The target was a YncE family protein, modelled with this sequence: MIFYNAALKHLYVAVGNPGVIDIFDTEKLECIETVTTEAGAHTLAFDPSQNKVYAFLPQSHRAAAFIDQN

The starting binder was an antibody Fv with these VH and VL chains: VH: QVQLQESGGGLVQPRGSLKLSCAASGFTFSNYHMNWVRQAPGKGLEWVARIANPKHGSATYYADSVRDRFTISRDDSQSMLYLQMNNLKTEDTGIYYCVRENILYLFAYWGQGTTLTVSS VL: DIQLTQSPSSLAVSAGEKVTMNCKSSQNLFESGFGGNLLAWYRQKPGQSPKLLIYWASNRYSGVPDRFTGSGSGTDFTLTISSVQAEDLAVYYCKQDSPRSTFGGGTKLEIK

Predicted structure:
């Protein structure tokens, strides 16, 4: 799943194998962070009021969250 | 400055084997997914193989034309990319490029290539 | 796998002329969560390695002159050179951006 945060000009890419979220800076064309999730984690949600990214963790049956910043 | 230097090309008979190397410098190699792209004489570009960085489990991907014959690998401690090529065919002849992927599979940095010739 | 068909296979134009070349994809390359198309254009001058020109269908890569314009969406994409220069002699390739990337067959541009 891919989600664009226009305010930060960041892309979030959930990759279920092995279970990570890449944070890309679309101006630098670089990956700036890789967040560990779980195998099979493909689903993202985003709260723009806090730059908060949610990932569904299918093995733990939970949501994980992180705050993205510039 | 990003630099990619391929080596190991040469002349090999059909059904032979050869291993290509790519020495990387000027960037943190373990942060990047890497690719091999080839070009037969007078022909277009063909993607061959991809290996993800360690944070992505170094997952590998292969074109159907090379599956089960070629193995892509990486040594992150030495900043080296490899392509082991077995059971070579004349259609494998060409220039092989080492490619660093930037973001969303963009091929922004290419080496100069190394030439493989598969001939009797 | 995604197949890319480029046309024409070759063309020749005079310097200063406008050139348009096309790339058709067997699958939709638009990514709705991103709001962009995962397609890039590369230029390969004689005897050189390919170089990235256009990414995400319409963004010029660093150092690429303004005369190069990428356009299109979904399955149909276009590279336009507004005023061809002698140094634009090359083969141009489109590529879809995925873990299993594929290239089009190329368009060879000749000057004159």
């Amino acid at each position: 799943m891919i989600f664009y945060n226009a305010a930060l000009k960041h892309l979030y890419v959930a990759v279920g194998n092995p279970g990570v979220i890449d944070i890309f800076d679309t101006e630098k064309l670089e990956c700036i962070e890789t967040v560990t999730t779980e195998a099979g984690a493909h689903t993202l949600a985003f709260d723009p009021s806090q730059n908060k990214v949610y990932a569904f963790l299918p093995q733990s049956h939970r949501a994980a969250a992180f705050i993205d910043q510039n | 400055q990003v630099q990619l230097q391929e080596s190991g090309g040469g002349l090999v008979q059909p059904r032979g084997s050869l291993k290509l190397s790519c020495a990387a410098s000027g960037f943190t190699f373990s942060n990047y997914h890497m690719n091999w792209v080839r070009q037969a004489p007078g022909k277009g570009l063909e993607w061959v193989a991809r290996i993800a960085n360690p944070k992505h489990g170094s997952a590998t991907y292969y074109a159907d034309s090379v599956r089960d014959r070629f193995t892509i690998s990486r040594d992150d401690s030495q900043s080296m990319l490899y392509l082991q090529m077995n059971n070579l065919k004349t259609e494998d002849t060409g220039i092989y490029y080492c490619v660093r992927e930037n973001i969303l599979y963009l091929f922004a940095y290419w080496g100069q290539g190394t030439t493989l010739t598969v001939s009797s | 796998d995604i197949q890319l068909t480029q046309s024409p296979s070759s063309l020749a134009v005079s310097a200063g002329e406008k050139v348009t070349m096309n790339c058709k994809s067997s699958q939709n390359l638009f990514e709705s969560g991103f709001g962009g198309n995962l397609l890039a254009w590369y230029r390969q001058k004689p005897g050189q390695s390919p170089k990235l020109l256009i990414y995400w269908a319409s963004n010029r890569y660093s150092g690429v002159p303004d005369r190069f314009t990428g356009s299109g969406s979904g399955t149909d994409f276009t590279l336009t050179i507004s005023s061809v220069q002698a140094e634009d002699l090359a083969v141009y390739y489109c590529k879809q951006d995925s873990p299993r990337s594929t290239f089009g067959g190329g368009t060879k541009l000749e000057i004159k």

The site was a largely hydrophobic stretch of the target's strands, including Ile2, Tyr4, Leu11, Val13, Val15, Val20, Phe24 and Leu29, together with the acidic Asp22 and Glu30 and the loop residues Pro18 and Thr26. All structures and binding effects described here were computed rather than measured. Numbering runs sequentially along each chain; binder residues carry a VH or VL label, and unlabelled residues belong to the target.

In the starting model, CDR-H3 laid VH Ile103 against Phe24 and Leu29, and VH Leu104 against Leu11 and Val13. VH Tyr32 and VH Arg100 engaged Glu30, while VH His56 of CDR-H2 hydrogen-bonded to Asp22. CDR-L1 ran alongside Ile2 and Tyr4, and VL Tyr55, VL Trp56 and VL Tyr61 gathered around Leu29.

Round 1 combined VH Y32L with VL F34V and gave a predicted loss. VH Tyr32, in CDR-H1, had packed and hydrogen-bonded against Glu30, and leucine kept no steady target contact. In CDR-L1, VL Phe34 had spanned Ile2 and Leu11, whereas the shorter valine reached only Leu11. Either mutation could have been responsible, and the starting design was kept.

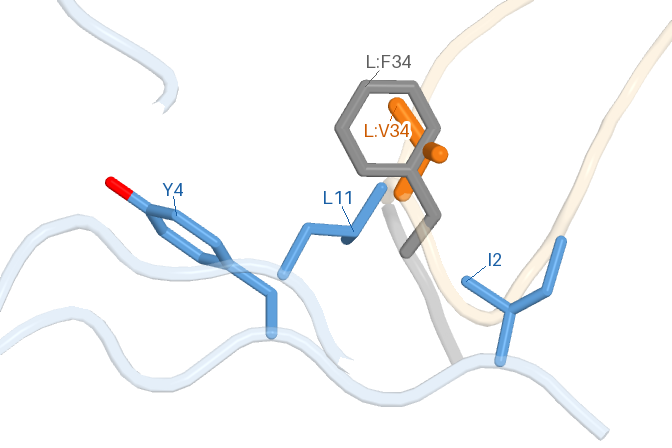
VL F34V beside Ile2, Tyr4 and Leu11, with the old side chain in gray, the new one in orange and target residues in blue. In every panel, a dashed line is a polar contact in that particular model; the description keeps to bonds found in a majority of the models.

In round 2, VH R100K with VL F34N ranked far worse. The variant could not be placed reliably on the target, so its contacts were unknown. Lysine retained the charge of VH Arg100 but lacked the guanidinium group that had paired with Glu30, and asparagine put a polar amide where a ring had covered hydrophobic side chains.

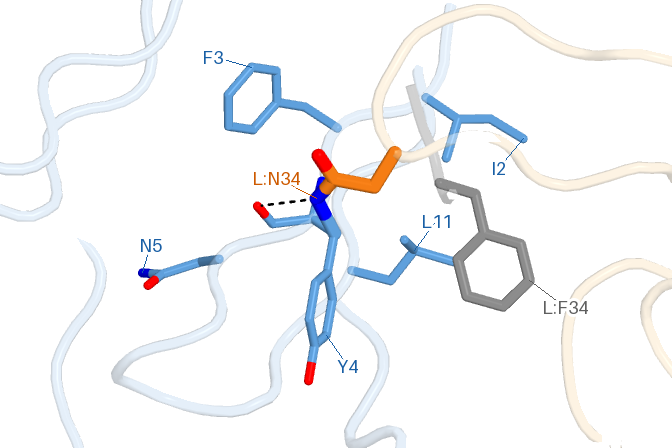
VL F34N near Ile2, Tyr4 and Leu11.

Round 3 introduced VH Y32W, VL G33Y and VL F34A, a set computed to be strongly unfavorable. No dependable binding mode emerged. VL Gly33 had formed a main-chain hydrogen bond with Tyr4, a close approach that a bulky tyrosine might have disturbed. Alanine also removed the neighboring ring, and tryptophan lacked the hydroxyl of VH Tyr32.

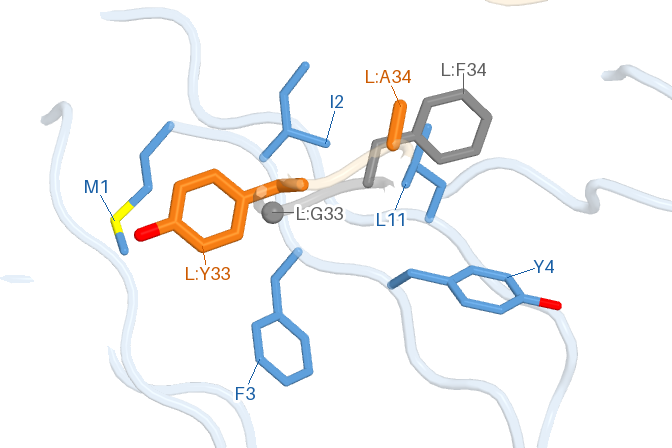
VL G33Y and VL F34A near Ile2, Tyr4 and Leu11.

A predicted gain came from VH S30R, P54I and G57R in round 4. Neither VH position 30 nor 54 held a steady target contact before or after. In CDR-H2, however, VH Arg57 rested against Pro18, which glycine had only grazed, and VH His56 now reached Pro18 too. Better coverage of the proline was a plausible cause, although no mutation was tested alone. All three entered the best design so far.

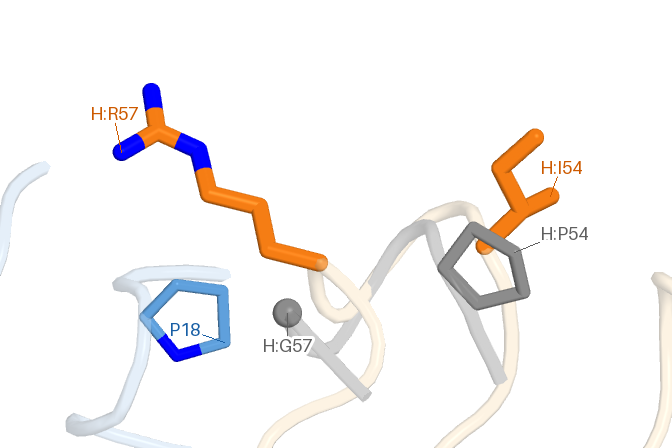
VH G57R and VH P54I, with the target's Pro18.

Round 5 brought together VH I103R, VH L104I and VL Y55I, and the predicted loss was large. The mutations altered the CDR-H3 pair covering Leu11, Val13, Phe24 and Leu29, as well as a framework tyrosine against Leu29. With the variant's placement uncertain, the cause could only be inferred: a new charge and two changes of shape may have spoiled a closely fitted hydrophobic patch.

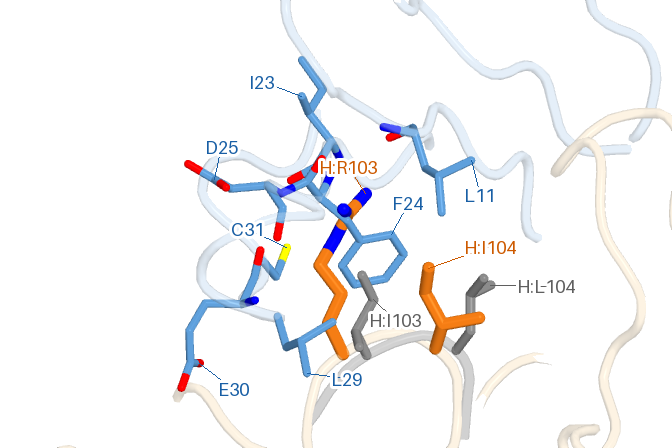
VH I103R and VH L104I, laid onto the earlier design's pose, near Leu11, Phe24 and Leu29.

VL F34V alone ranked worse than the best design so far in round 6. Phenylalanine had lain against Ile2 and Leu11, with a main-chain hydrogen bond to Ile2; valine retained only Leu11. VL Trp56 also lost Leu11 and Leu29, and VH Leu104 lost Phe24, though VH Asn102 gained a hydrogen bond to Glu30. The large ring thus appeared to support its neighbors' packing as well as its own.

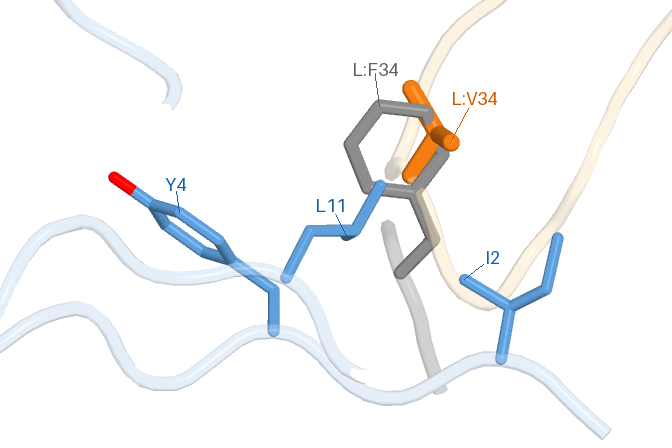
VL F34V beside Ile2, Tyr4 and Leu11.

Round 7 made the CDR-L1 mutation VL G36R, which was computed to be favorable. Glycine had made no steady contact, and arginine merely brushed Tyr4. Nearby, VL Phe34 exchanged Ile2 for Tyr4 and Thr26, while VH Ile103 gained Thr26 and VH Leu104 lost Val13 and Phe24. The benefit may therefore have been indirect, through a resettling of the loops. VL Arg36 was carried forward.

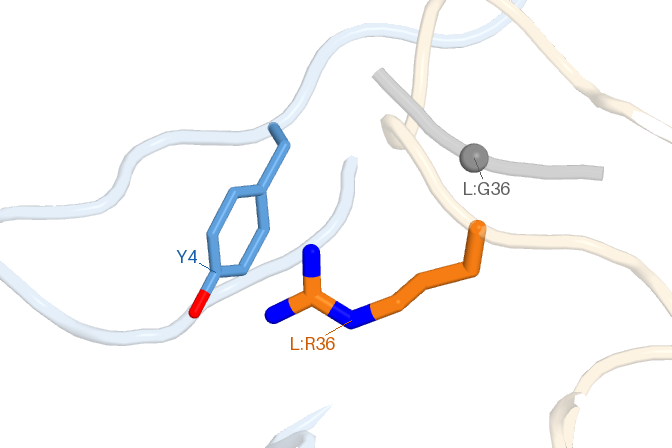
VL G36R beside Tyr4.

With VL Y61W in round 8, the predicted ranking was essentially unchanged. Both rings packed against Leu29 from CDR-L2, suggesting that tyrosine already supplied the useful surface. The best design so far kept its tyrosine.

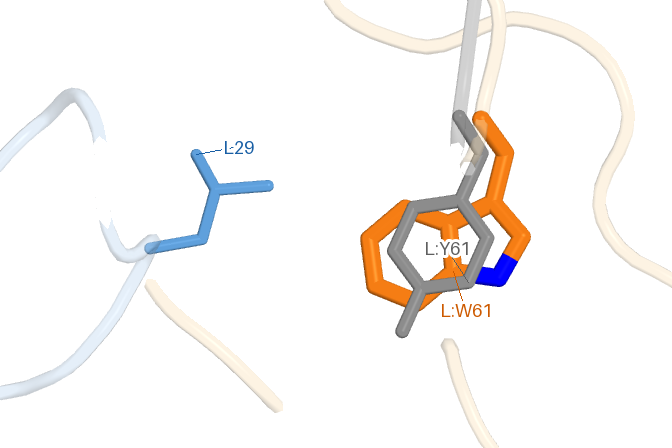
VL Y61W beside Leu29.

Round 9 tested VL R36L and produced a predicted loss. The light touch on Tyr4 disappeared, and VH Tyr32 no longer packed against Glu30. Arginine had now outranked both glycine and leucine, perhaps through its length or charge, but such sparse contacts did not explain the preference.

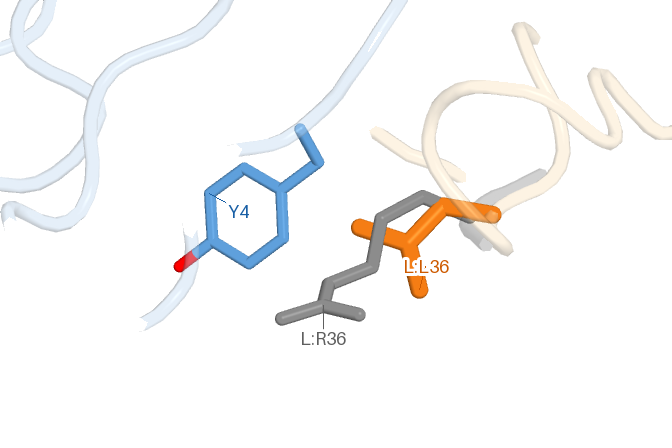
VL R36L near Tyr4.

The pairing of VH R57S and VL F34L in round 10 was computed to be unfavorable. Serine still touched Pro18, as arginine had. Leucine, however, kept only Leu11, giving up the ring's contacts with Tyr4 and Thr26. This resembled the valine result and pointed toward VL position 34, without excluding a cost from the serine.

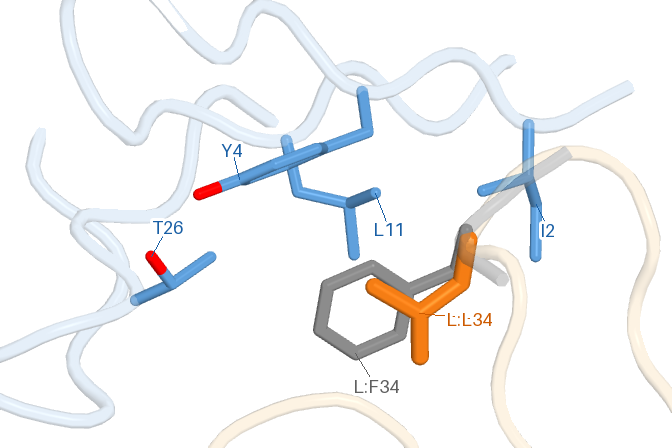
VL F34L among Ile2, Tyr4, Leu11 and Thr26.

In round 11, VH H56K plus VL W56E ranked far worse, and the model gave no trustworthy arrangement of the complex. VH His56 had combined a hydrogen bond to Asp22 with packing on Val15, Pro18 and Val20, a dual role that flexible lysine might not reproduce despite its complementary charge. Glutamate, meanwhile, put a carboxylate where VL Trp56 had covered Thr26 and Leu29.

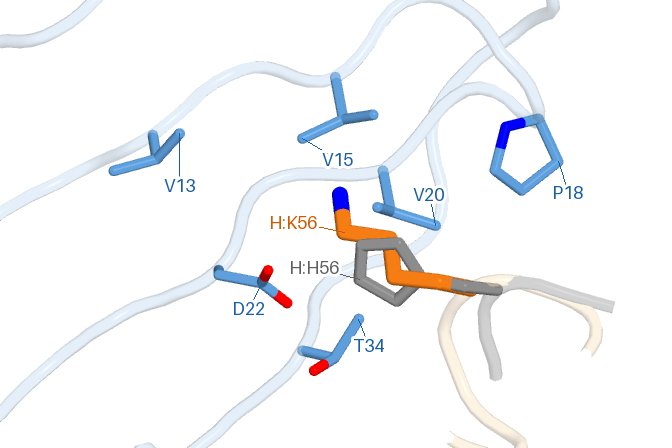
VH H56K, laid onto the earlier design's pose, near Val15, Pro18, Val20 and Asp22.

A large predicted loss followed VH Y32D, VH L104M and VL G33A in round 12. Aspartate lost the tyrosine's hold on Glu30, and the salt bridge from VH Arg100 vanished too, possibly because like charges had been brought together. Methionine preserved the contact with Leu11. Alanine touched Ile2 but lacked the glycine's main-chain hydrogen bond to Tyr4. Elsewhere, VH His56 left Pro18 and VH Lys55 gained a hydrogen bond to the Thr34 backbone. The individual costs could not be separated.

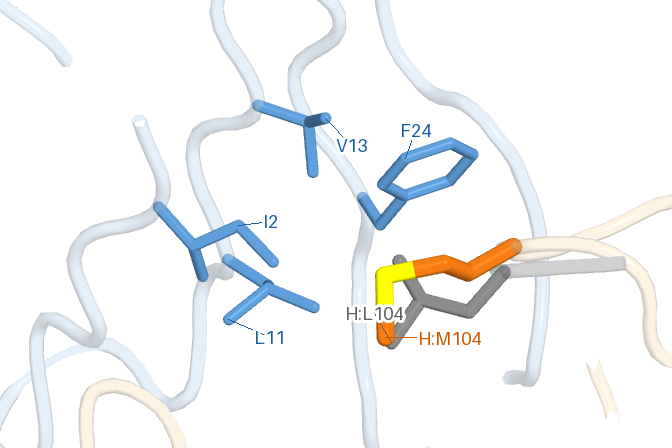
VH L104M among Ile2, Leu11, Val13 and Phe24.

Round 13 examined VH I103R by itself, and it was computed to be strongly unfavorable. Isoleucine had nestled among Phe24, Thr26 and Leu29, whereas the arginine variant had no reliable placement. Burying a charge in this mostly nonpolar patch was the likely difficulty, and this mutation could have been enough to account for round 5.

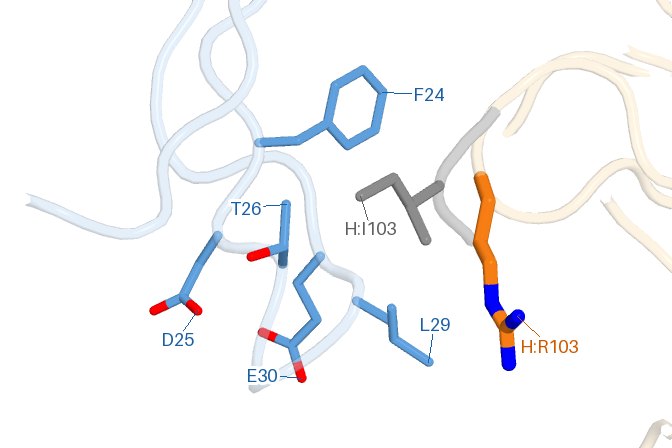
VH I103R near Phe24, Thr26 and Leu29.

VL G33N with VL F34L ranked far worse in round 14. Asparagine preserved the main-chain bond to Tyr4, packed against Ile2 and hydrogen-bonded to its backbone. Leucine kept Tyr4 and Leu11 but lost Thr26, while VH Ile103 gained Leu11. These contacts did not explain so large a predicted loss. One possibility was strain, since glycine tolerates backbone conformations that are costly for other residues.

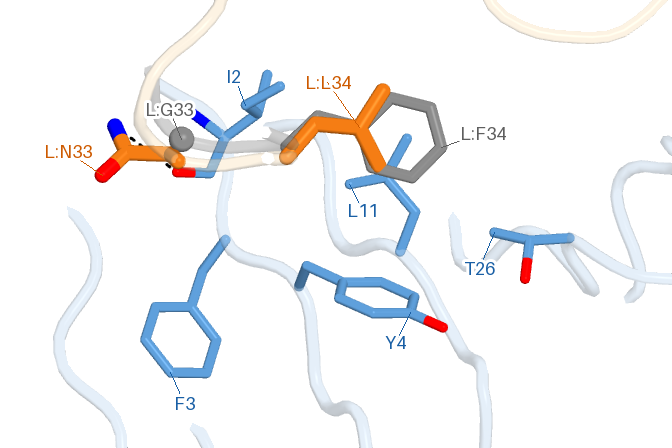
VL F34L and VL G33N near Ile2, Tyr4, Leu11 and Thr26.

Round 15 changed CDR-H3 with VH E101D and VH N102L, yielding a predicted gain. VH position 101 had no steady target contact in either form. VH Asn102 had hydrogen-bonded to the Leu29 backbone, and leucine instead packed against Phe24, Glu30 and Cys31. VH Tyr32 and VH Arg100 both let go of Glu30, so the new packing apparently outweighed those polar interactions, though the aspartate may also have helped. Both mutations joined the best design so far.

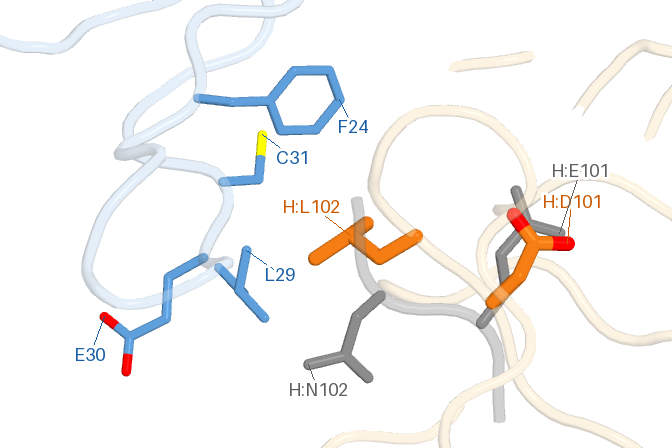
VH N102L and VH E101D near Phe24, Leu29, Glu30 and Cys31.

In round 16, VH L102V together with VL W56Y was computed to be unfavorable. Valine touched Leu29 but no longer reached Phe24, Glu30 or Cys31. Tyrosine lost the tryptophan's contact with Thr26 and only skimmed Leu29. VH Ile103 picked up Glu30 and VH Leu104 picked up Phe24, but this seemed insufficient to compensate for the smaller side chains.

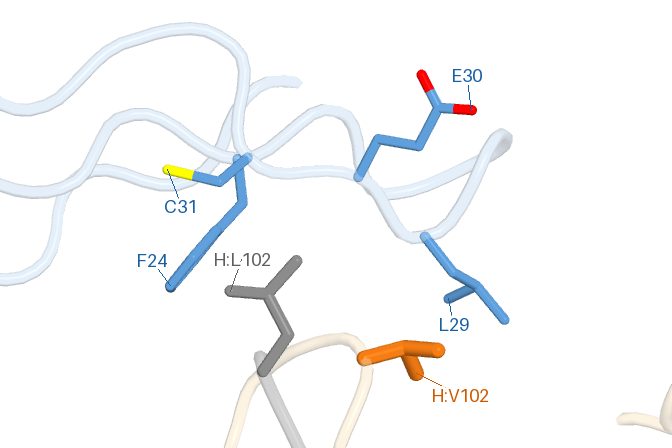
VH L102V near Phe24, Leu29, Glu30 and Cys31.

The best design overall came from round 15 and carried VH S30R, P54I, G57R, E101D and N102L, together with VL G36R. It ranked far better than the start, with a confidently predicted interface, and had these sequences: VH: QVQLQESGGGLVQPRGSLKLSCAASGFTFRNYHMNWVRQAPGKGLEWVARIANIKHRSATYYADSVRDRFTISRDDSQSMLYLQMNNLKTEDTGIYYCVRDLILYLFAYWGQGTTLTVSS VL: DIQLTQSPSSLAVSAGEKVTMNCKSSQNLFESGFGRNLLAWYRQKPGQSPKLLIYWASNRYSGVPDRFTGSGSGTDFTLTISSVQAEDLAVYYCKQDSPRSTFGGGTKLEIK

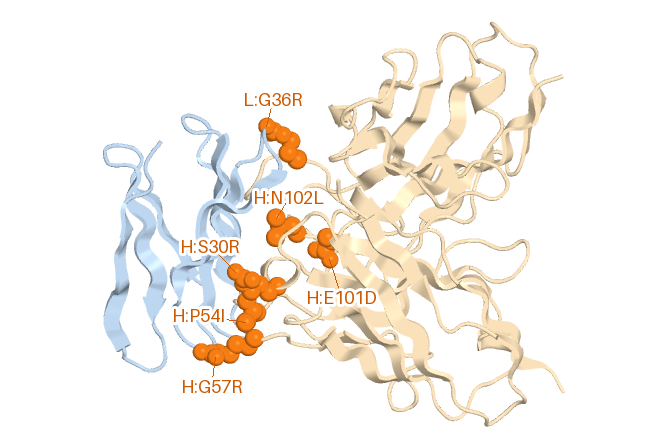
The whole final complex, with the target in pale blue, the binder in pale orange and side chains that differ from the start as orange spheres.

Taken together, the predictions favored a hydrophobic CDR-H3, with VH Leu102, VH Ile103 and VH Leu104 covering Phe24, Leu29, Cys31 and Leu11. Aromatic side chains completed that surface: VL Phe34 over Tyr4, Leu11 and Thr26, and VL Tyr55, VL Trp56 and VL Tyr61 around Leu29, with tryptophan an equal alternative at VL position 61. Arginine was preferred at VL position 36. The best models also kept VL Gly33 against the Tyr4 backbone, VH His56 bonded to Asp22 and VH Arg57 on Pro18, although none of these was tested in isolation. The salt bridge to Glu30 appeared dispensable once VH Leu102 packed there.

The predictions argued most clearly against arginine at VH position 103 and against shrinking VL Phe34. More tentatively, because the evidence came from combined mutations, they discouraged replacing VL Gly33 or VH His56, shortening VH Leu102 or VL Trp56, and placing an acidic side chain beside Glu30.